The target was a PRC-barrel domain-containing protein from Bacillaceae.

Target sequence: MKFSDAQQKEVIEATSGQLLGYIVDAEIDKDTGFITSFIVEAQGSYPAFFNKKSETKKIAVQNIAIIGKDVIIVSKNTL

Starting nanobody, numbered sequentially along the chain: QVQLVESGGALVQPGGSLRLSCAASGFTSGNNNMRWYRQAPGKEREWVATIFVSEGLLAYEDSVKGRFTISRDDARNTVYLQMNSLKPEDTAVYYCAKGLRDRGSGRWYTSWGQGTQVTVSS

Predicted complex (target, then binder):
């Protein structure tokens, strides 16, 4: 899976089914070259653009439960 | 550019049923997932239900699980929220919402409908 493919998916919290946001960045272990986390940003509507404070969450790749066509489902309490 | 139009809101008695519709028109970018939210007076907008079209999955907020059903009619590009066993605490303006990807920036944003009022009282 390309990183750009992951960015086209909705990141969903498994227990609630709520949208956490969308992948905007990744953390890489410089010793191994593996991605260890995705940085997920919640985005609002167009009005939020003028007053929006971007919130981001770090999601460890080990907490990804399911990768679907349009979603990435992550386990509870992933921050 | 997508336009979302909710309909079907009404005044109903406790224990009653109501079906909301969300018609989508215009170009879409990204996926076909659709969400219902609601906002009661003096409260923040809260998530109610989602249909994950490609995965064939449905998700519901705990307080509506077993009472509300989200569904989609592909032919009419319309999503429904069937609400049964309605309670006074279900009184709110109901909104449908869709995540869209801006083609120019590649950034995601949420498109909202105008809302439809549901009132549950004696």
């Amino acid at each position: 899976m390309k990183f750009s493919d992951a960015q086209q998916k909705e990141v969903i919290e498994a227990t609630s089914g709520q949208l956490l946001g969308y992948i905007v960045d990744a953390e890489i272990d410089k010793d191994t070259g593996f991605i260890t986390s995705f940085i997920v940003e919640a985005q609002g509507s167009y009005p939020a653009f003028f007053n929006k404070k971007s919130e981001t969450k770090k999601i460890a790749v080990q907490n990804i439960a399911i990768i679907g066509k349009d979603v990435i489902i992550v386990s509870k309490n992933t921050l | 550019q997508v336009q979302l139009v909710e309909s079907g809101g009404a005044l109903v008695q406790p224990g009653g049923s109501l079906r909301l519709s969300c018609a989508a028109s215009g170009f879409t970018s990204g996926n076909n997932n659709m969400r219902w939210y609601r906002q009661a007076p003096g409260k923040e907008r809260e998530w109610v239900a989602t249909i994950f079209v490609s995965e064939g999955l449905l998700a519901y907020e705990d307080s509506v699980k077993g009472r509300f059903t989200i569904s989609r009619d592909d032919a009419r590009n319309t999503v429904y929220l069937q609400m049964n066993s309605l309670k006074p605490e279900d009184t709110a303006v109901y909104y449908c919402a869709k995540g869209l990807r801006d083609r120019g920036s590649g950034r995601w944003y949420t498109s909202w409908g105008q809302g439809t009022q549901v009132t549950v009282s004696s």

All structures and changes in binding described here were computed predictions, not laboratory measurements.

## Candidate 1: positions 54, 55 and 57

Three mutations in the binder's CDR2 loop, S to H at position 54, E to H at position 55 and L to D at position 57, greatly reduced predicted binding. The starting design remained the reference, the best design so far.

In that reference, S54 lay against target K69 and hydrogen-bonded to D70, while binder E55 hydrogen-bonded to the target backbone at K69, D70 and V71. Binder L57 only grazed target I73. Histidine rings may have fitted this polar network poorly, but the candidate could not be placed reliably, and no mutation could be blamed individually.

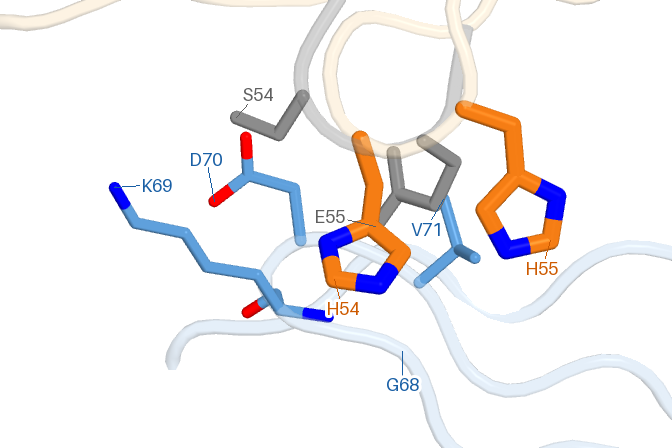
E to H at position 55 and S to H at position 54, overlaid on the earlier pose, with old side chains gray, new ones orange and target G68, K69, D70 and V71 blue. Here and below, any dashes link polar atoms that lie close in one sampled model; the description keeps to bonds found in a majority of the models.

## Candidate 2: positions 35, 54 and 99

Relative to the reference, R to W at position 35, S to D at position 54 and G to A at position 99 made the predicted interaction far weaker, and were dropped.

Binder R35 had formed a salt bridge with target E10 and rested on L19, while binder G99 had brushed target Y22. No dependable pose emerged, but chemistry suggested possible causes: tryptophan cannot replace arginine's positive charge, and an aspartate at 54 could repel target D70.

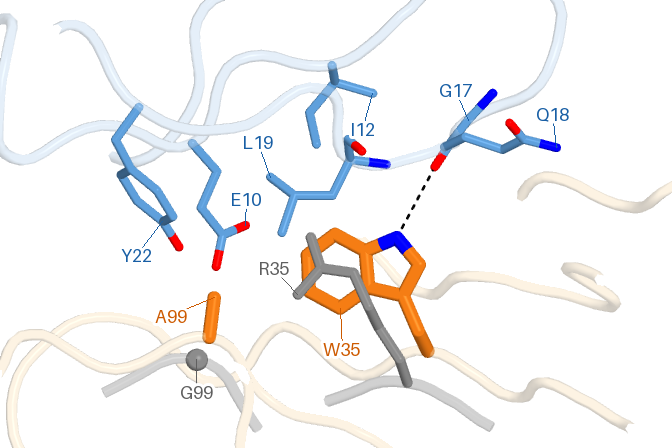
R to W at position 35 and G to A at position 99, with target E10, L19 and Y22.

## Candidate 3: position 52

F to L at position 52 was about equivalent to the reference in predicted binding, and was not adopted.

Binder F52 had covered the hydrophobic target residues I12 and V71. The smaller leucine reached only V71, and binder E55 also stopped packing against target D70. Partial nonpolar cover of this patch was apparently enough.

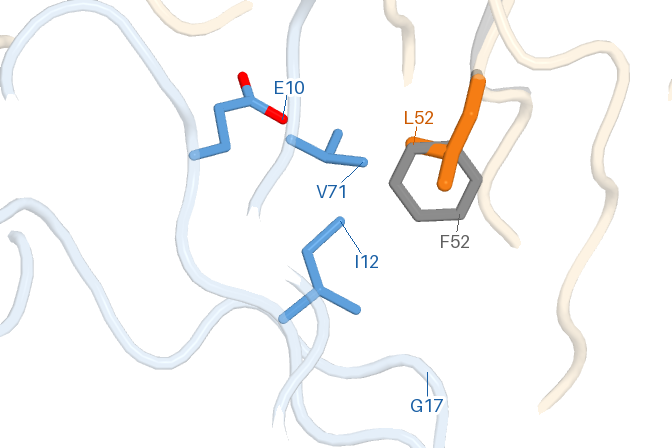
F to L at position 52, with target I12 and V71.

## Candidate 4: position 108

When W to Q at position 108 was applied, modelled binding weakened sharply, so the reference stood.

W108, in the binder's CDR3 loop, had hydrogen-bonded to the backbone of target Q7 while lying against Q8 and Y22. Glutamine can also donate a hydrogen bond, but it lacks tryptophan's broad, flat ring system. Losing that surface was a plausible cause, though there was no reliable pose to inspect.

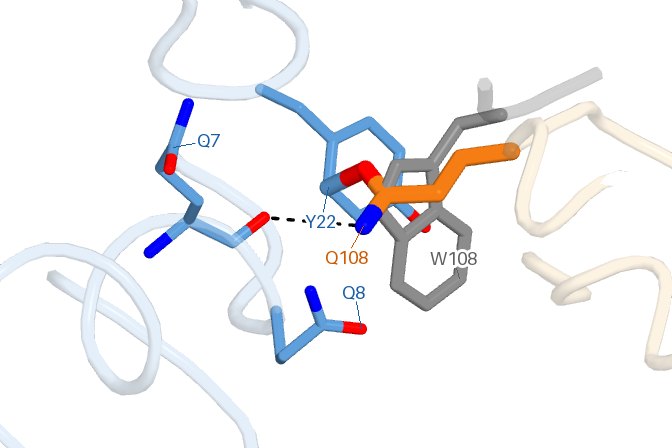
W to Q at position 108, with target Q7, Q8 and Y22.

## Candidate 5: positions 31, 108 and 109

What N to R at position 31, W to L at position 108 and Y to N at position 109 did was cut predicted binding severely. None was kept.

Binder N31 had touched target D70, and binder Y109 had skimmed target Q43. Leucine at 108 retained hydrophobic character but offered neither an aromatic face nor a side-chain hydrogen bond donor. That may have mattered, although the placement was uncertain and the effects were inseparable.

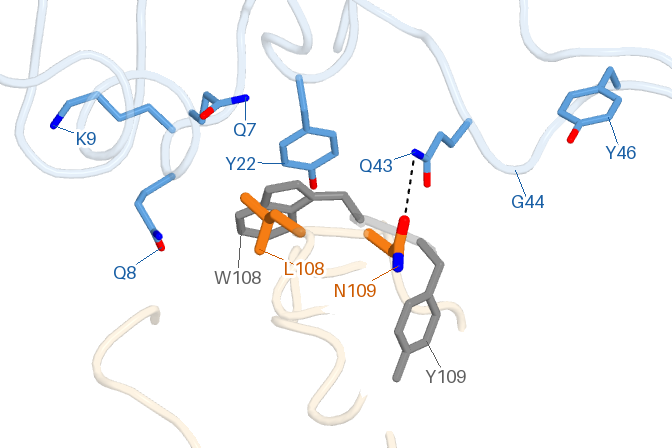
W to L at position 108 and Y to N at position 109, with target Q7, Q8, Y22 and Q43.

## Candidate 6: position 108

Compared with the reference, W to Y at position 108 made the predicted interaction weaker, and tryptophan stayed.

The loss was smaller than with glutamine, suggesting that an aromatic ring could supply some of the packing against target Q8 and Y22. Tyrosine places its hydrogen bond donor differently, however, and may have missed the target Q7 backbone. The pose was too uncertain to confirm this.

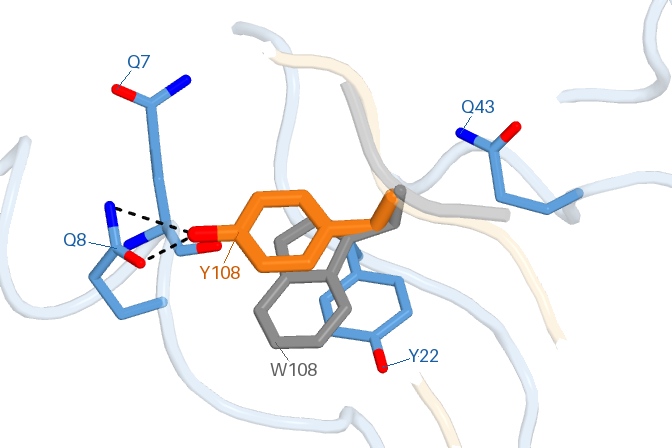
W to Y at position 108, with target Q7, Q8, Y22 and Q43.

## Candidate 7: position 55

E to Y at position 55, set against the reference, was predicted to bind far more weakly and was discarded.

Binder E55 had sat close to target D70, so removing a like charge could have looked helpful. Yet a carboxylate is well suited to accepting hydrogen bonds from a loop's backbone, here target K69 to V71. Those bonds probably outweighed the repulsion. The bulky tyrosine yielded no trustworthy alternative arrangement.

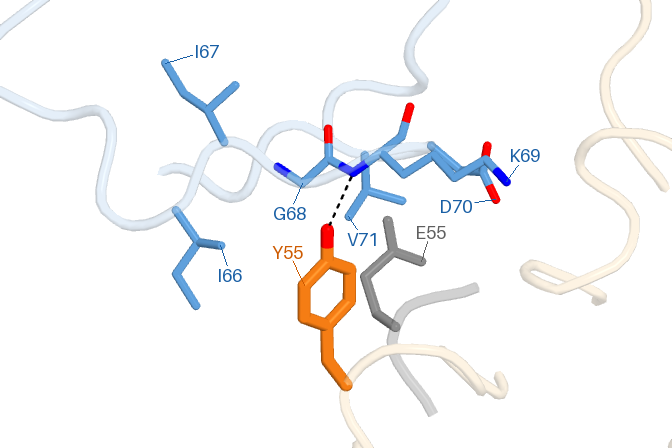
E to Y at position 55, with target K69, D70 and V71.

## Candidate 8: position 57

With L to Q at position 57, binding was expected to persist about unchanged, and the reference was retained.

Leucine's faint contact with target I73 disappeared, and glutamine found no consistent partner. Binder E55 also lost its packing against target D70. Leucine had evidently contributed little, which would explain why a neutral polar replacement was tolerated.

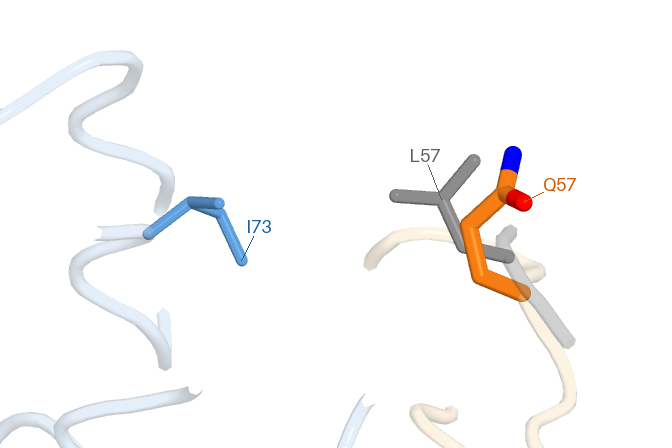
L to Q at position 57, with target I73.

## Candidate 9: position 101

What R to Y at position 101 did, basically, was boost predicted binding. This candidate became the reference.

The binder's arginine had scarcely reached Q8, in a target helix, whereas tyrosine settled against it. A fairly rigid ring may have offered that glutamine a better packing surface than a flexible, charged chain. The gain came even though binder E55 no longer packed against target D70.

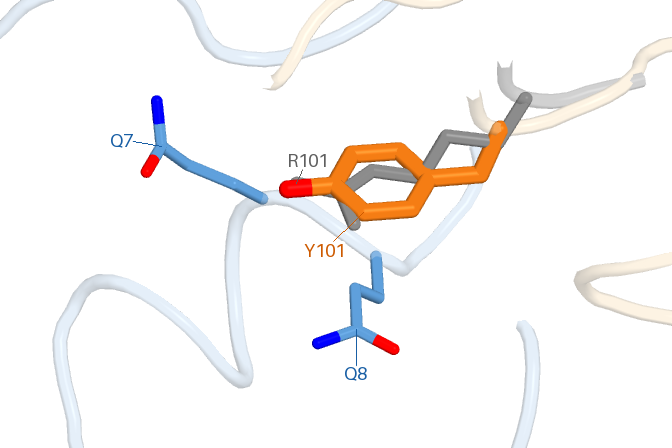
R to Y at position 101, with target Q7 and Q8.

## Candidate 10: positions 55, 59 and 109

Relative to the new reference, E to R at position 55, A to Q at position 59 and Y to L at position 109 made the computed interaction much weaker. All were set aside.

Binder E55 had still bonded to the target D70 backbone, binder A59 had nestled against target G17, and binder Y109 had lacked a stable contact. Arginine cannot accept hydrogen bonds as glutamate does, and glutamine may have crowded G17. Without a credible pose, neither explanation could be singled out.

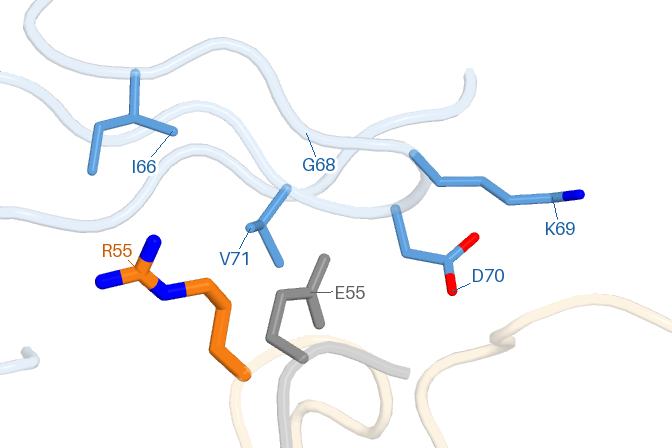
E to R at position 55, with target K69, D70 and V71.

## Candidate 11: positions 55, 101 and 108

E to S at position 55, Y to S at position 101 and W to Y at position 108 came out far weaker than the reference in predicted binding, and were not kept.

The short serines probably could not reach the target D70 backbone or cover target Q8 as their predecessors had. Tyrosine at 108 had already been unfavorable alone. The complex was poorly defined, leaving each mutation's share unknown.

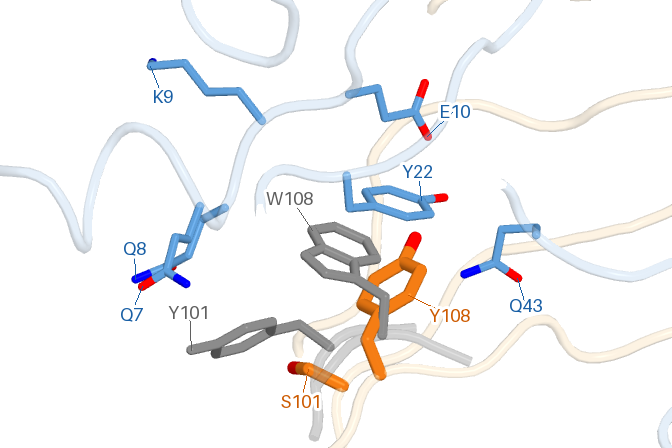
W to Y at position 108 and Y to S at position 101, overlaid on the earlier pose, with target Q7, Q8 and Y22.

## Candidate 12: position 101

When Y to E at position 101 was applied, predicted binding fell steeply, so tyrosine was retained.

Glutamate removed the ring that had rested on target Q8 and introduced a negative charge, which can be costly to shield from water. No convincing pose resulted. Lost packing alone did not explain so large a drop, since the original arginine had hardly touched Q8.

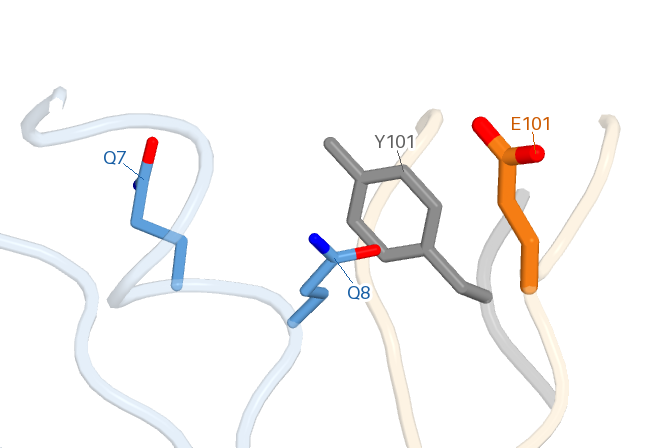
Y to E at position 101, with target Q7 and Q8.

## Candidate 13: positions 57, 99 and 101

Together, L to M at position 57, G to D at position 99 and Y to F at position 101 greatly boosted predicted binding. All three were carried forward into the new reference.

Binder M57 packed against target I73, where leucine had by then made no lasting contact, plausibly because methionine is longer and more flexible. Binder D99 lay against target Y22 and hydrogen-bonded to it, a natural pairing of carboxylate and tyrosine hydroxyl that glycine could not provide. Binder F101, by contrast, only brushed target Q8.

Elsewhere in this design, binder N31 hydrogen-bonded to target E10, binder Q39 to target Y46, and the backbone of binder W108 to target Q43. The contacts pointed toward positions 57 and 99, but no candidate isolated their contributions.

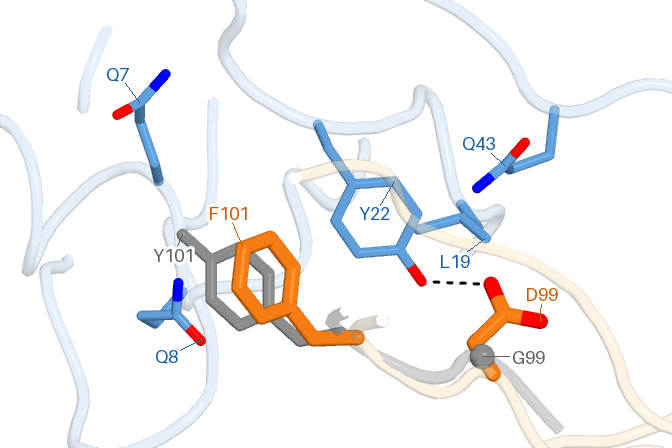
G to D at position 99 and Y to F at position 101, with target Q8 and Y22.

## Candidate 14: positions 33, 54 and 108

Against this reference, N to W at position 33, S to Y at position 54 and W to E at position 108 made the modelled interaction far weaker, and were dropped.

Binder N33 and S54 had hydrogen-bonded to target E10 and D70, respectively. Large aromatics may have overfilled both sites, while glutamate at 108 removed the ring beside target Q8 and Y22. The binder could not be positioned with confidence.

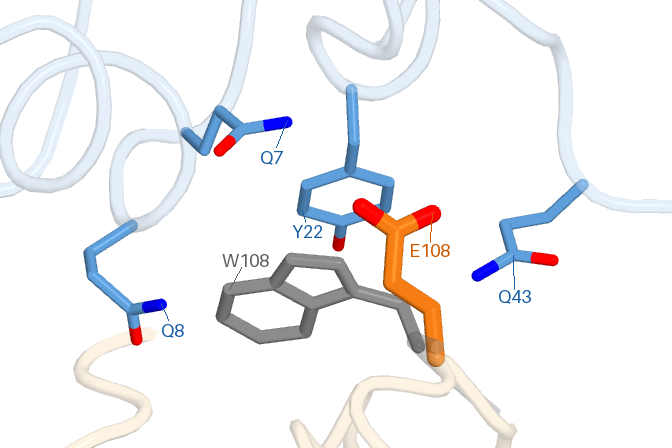
W to E at position 108, overlaid on the earlier pose, with target Q7, Q8, Y22 and Q43.

## Candidate 15: positions 33, 107 and 108

N to Y at position 33, R to H at position 107 and W to N at position 108 gave much weaker predicted binding than the reference, which stayed.

Binder R107 had formed a salt bridge with target E41, which the shorter, mostly neutral histidine was unlikely to preserve. The other mutations put the bond to target E10 and the tryptophan packing at risk. No settled pose was available, and the cost at 107 could not be separated from the rest.

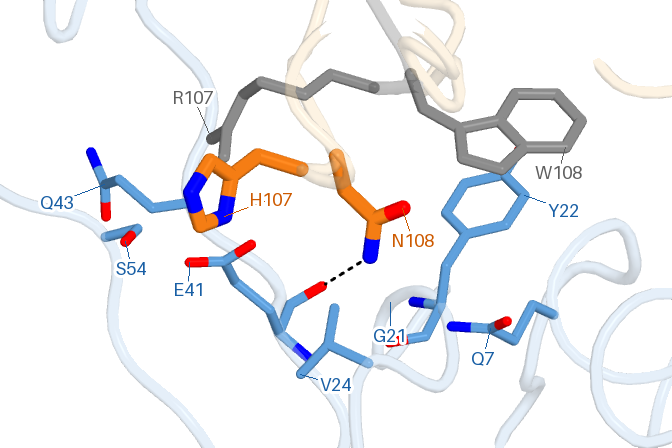
W to N at position 108 and R to H at position 107, with target Q7, Y22 and E41.

## Candidate 16: positions 31, 52 and 99

When N to S at position 31, F to Y at position 52 and D to N at position 99 were applied, binding was expected to weaken. The reference was kept.

Binder S31 still touched target D70 but lost the hydrogen bond to E10, and binder N33 stopped packing against that glutamate. However, binder Y52 kept its packing and added a bond to the target G17 backbone, binder N99 bonded to target E10 and Y22, and binder W108 gained contact with target K9 and E10. These contacts did not readily explain the decline, a reminder that extra hydrogen bonds need not repay the cost of displacing water.

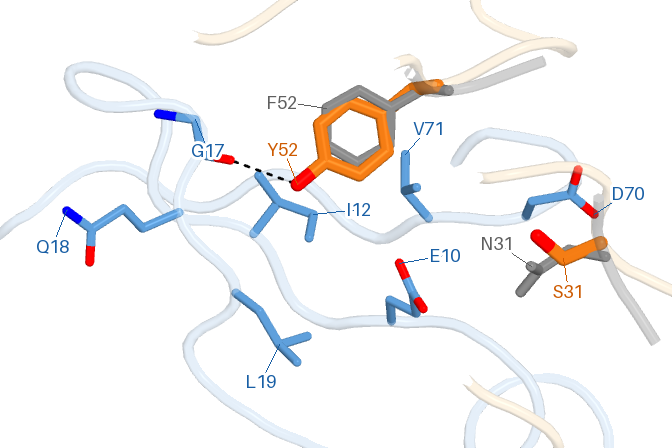
F to Y at position 52 and N to S at position 31, with target E10, I12, G17, D70 and V71.

## Candidate 17: position 31

What N to T at position 31 did was leave predicted binding about as it was, so the reference did not change.

Threonine preserved the hydrogen bond to target E10 and the contact with D70, and added packing against E10. Binder S54 also gained packing against target D70. One small polar residue apparently substituted for another, with no clear benefit from the added contact.

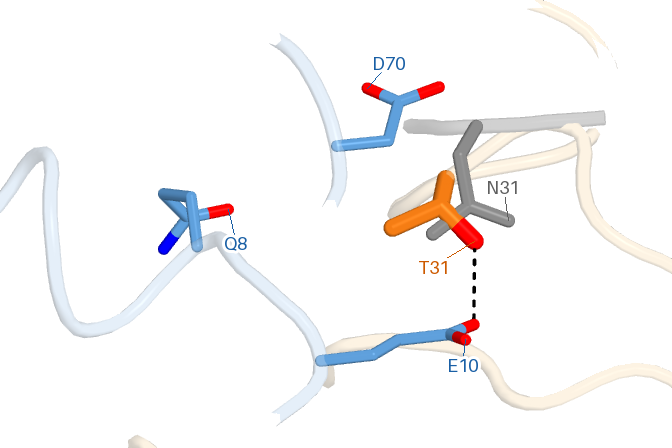
N to T at position 31, with target Q8, E10 and D70.

## The overall best and what the predictions favored

Candidate 13 was the best design, with far stronger predicted binding than the start and an interface modelled with moderate confidence. Its net mutations were L to M at position 57, G to D at position 99 and R to F at position 101.

Final sequence: QVQLVESGGALVQPGGSLRLSCAASGFTSGNNNMRWYRQAPGKEREWVATIFVSEGMLAYEDSVKGRFTISRDDARNTVYLQMNSLKPEDTAVYYCAKDLFDRGSGRWYTSWGQGTQVTVSS

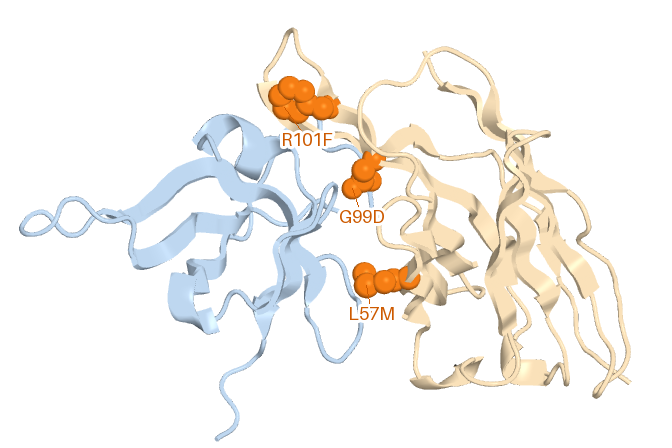
The final complex, with the target pale blue, the binder pale orange and side chains that differ from the start as orange spheres.

The predictions most clearly favored tryptophan at binder position 108, against target Q7, Q8 and Y22, and glutamate at 55, along the target backbone from K69 to V71. They also favored an aromatic residue at 101. Methionine at 57 beside target I73 and aspartate at 99 beside target Y22 were supported as a set with phenylalanine at 101.

Less directly, they favored keeping small polar residues at binder positions 31, 33 and 54, alanine at 59, and arginines at 35 and 107 opposite target E10 and E41. Either phenylalanine or leucine served at 52.

The changes to avoid were replacing binder W108 or E55 and placing glutamate at 101. Bulky residues at the small polar positions also looked unfavorable, though they were tried only alongside other mutations.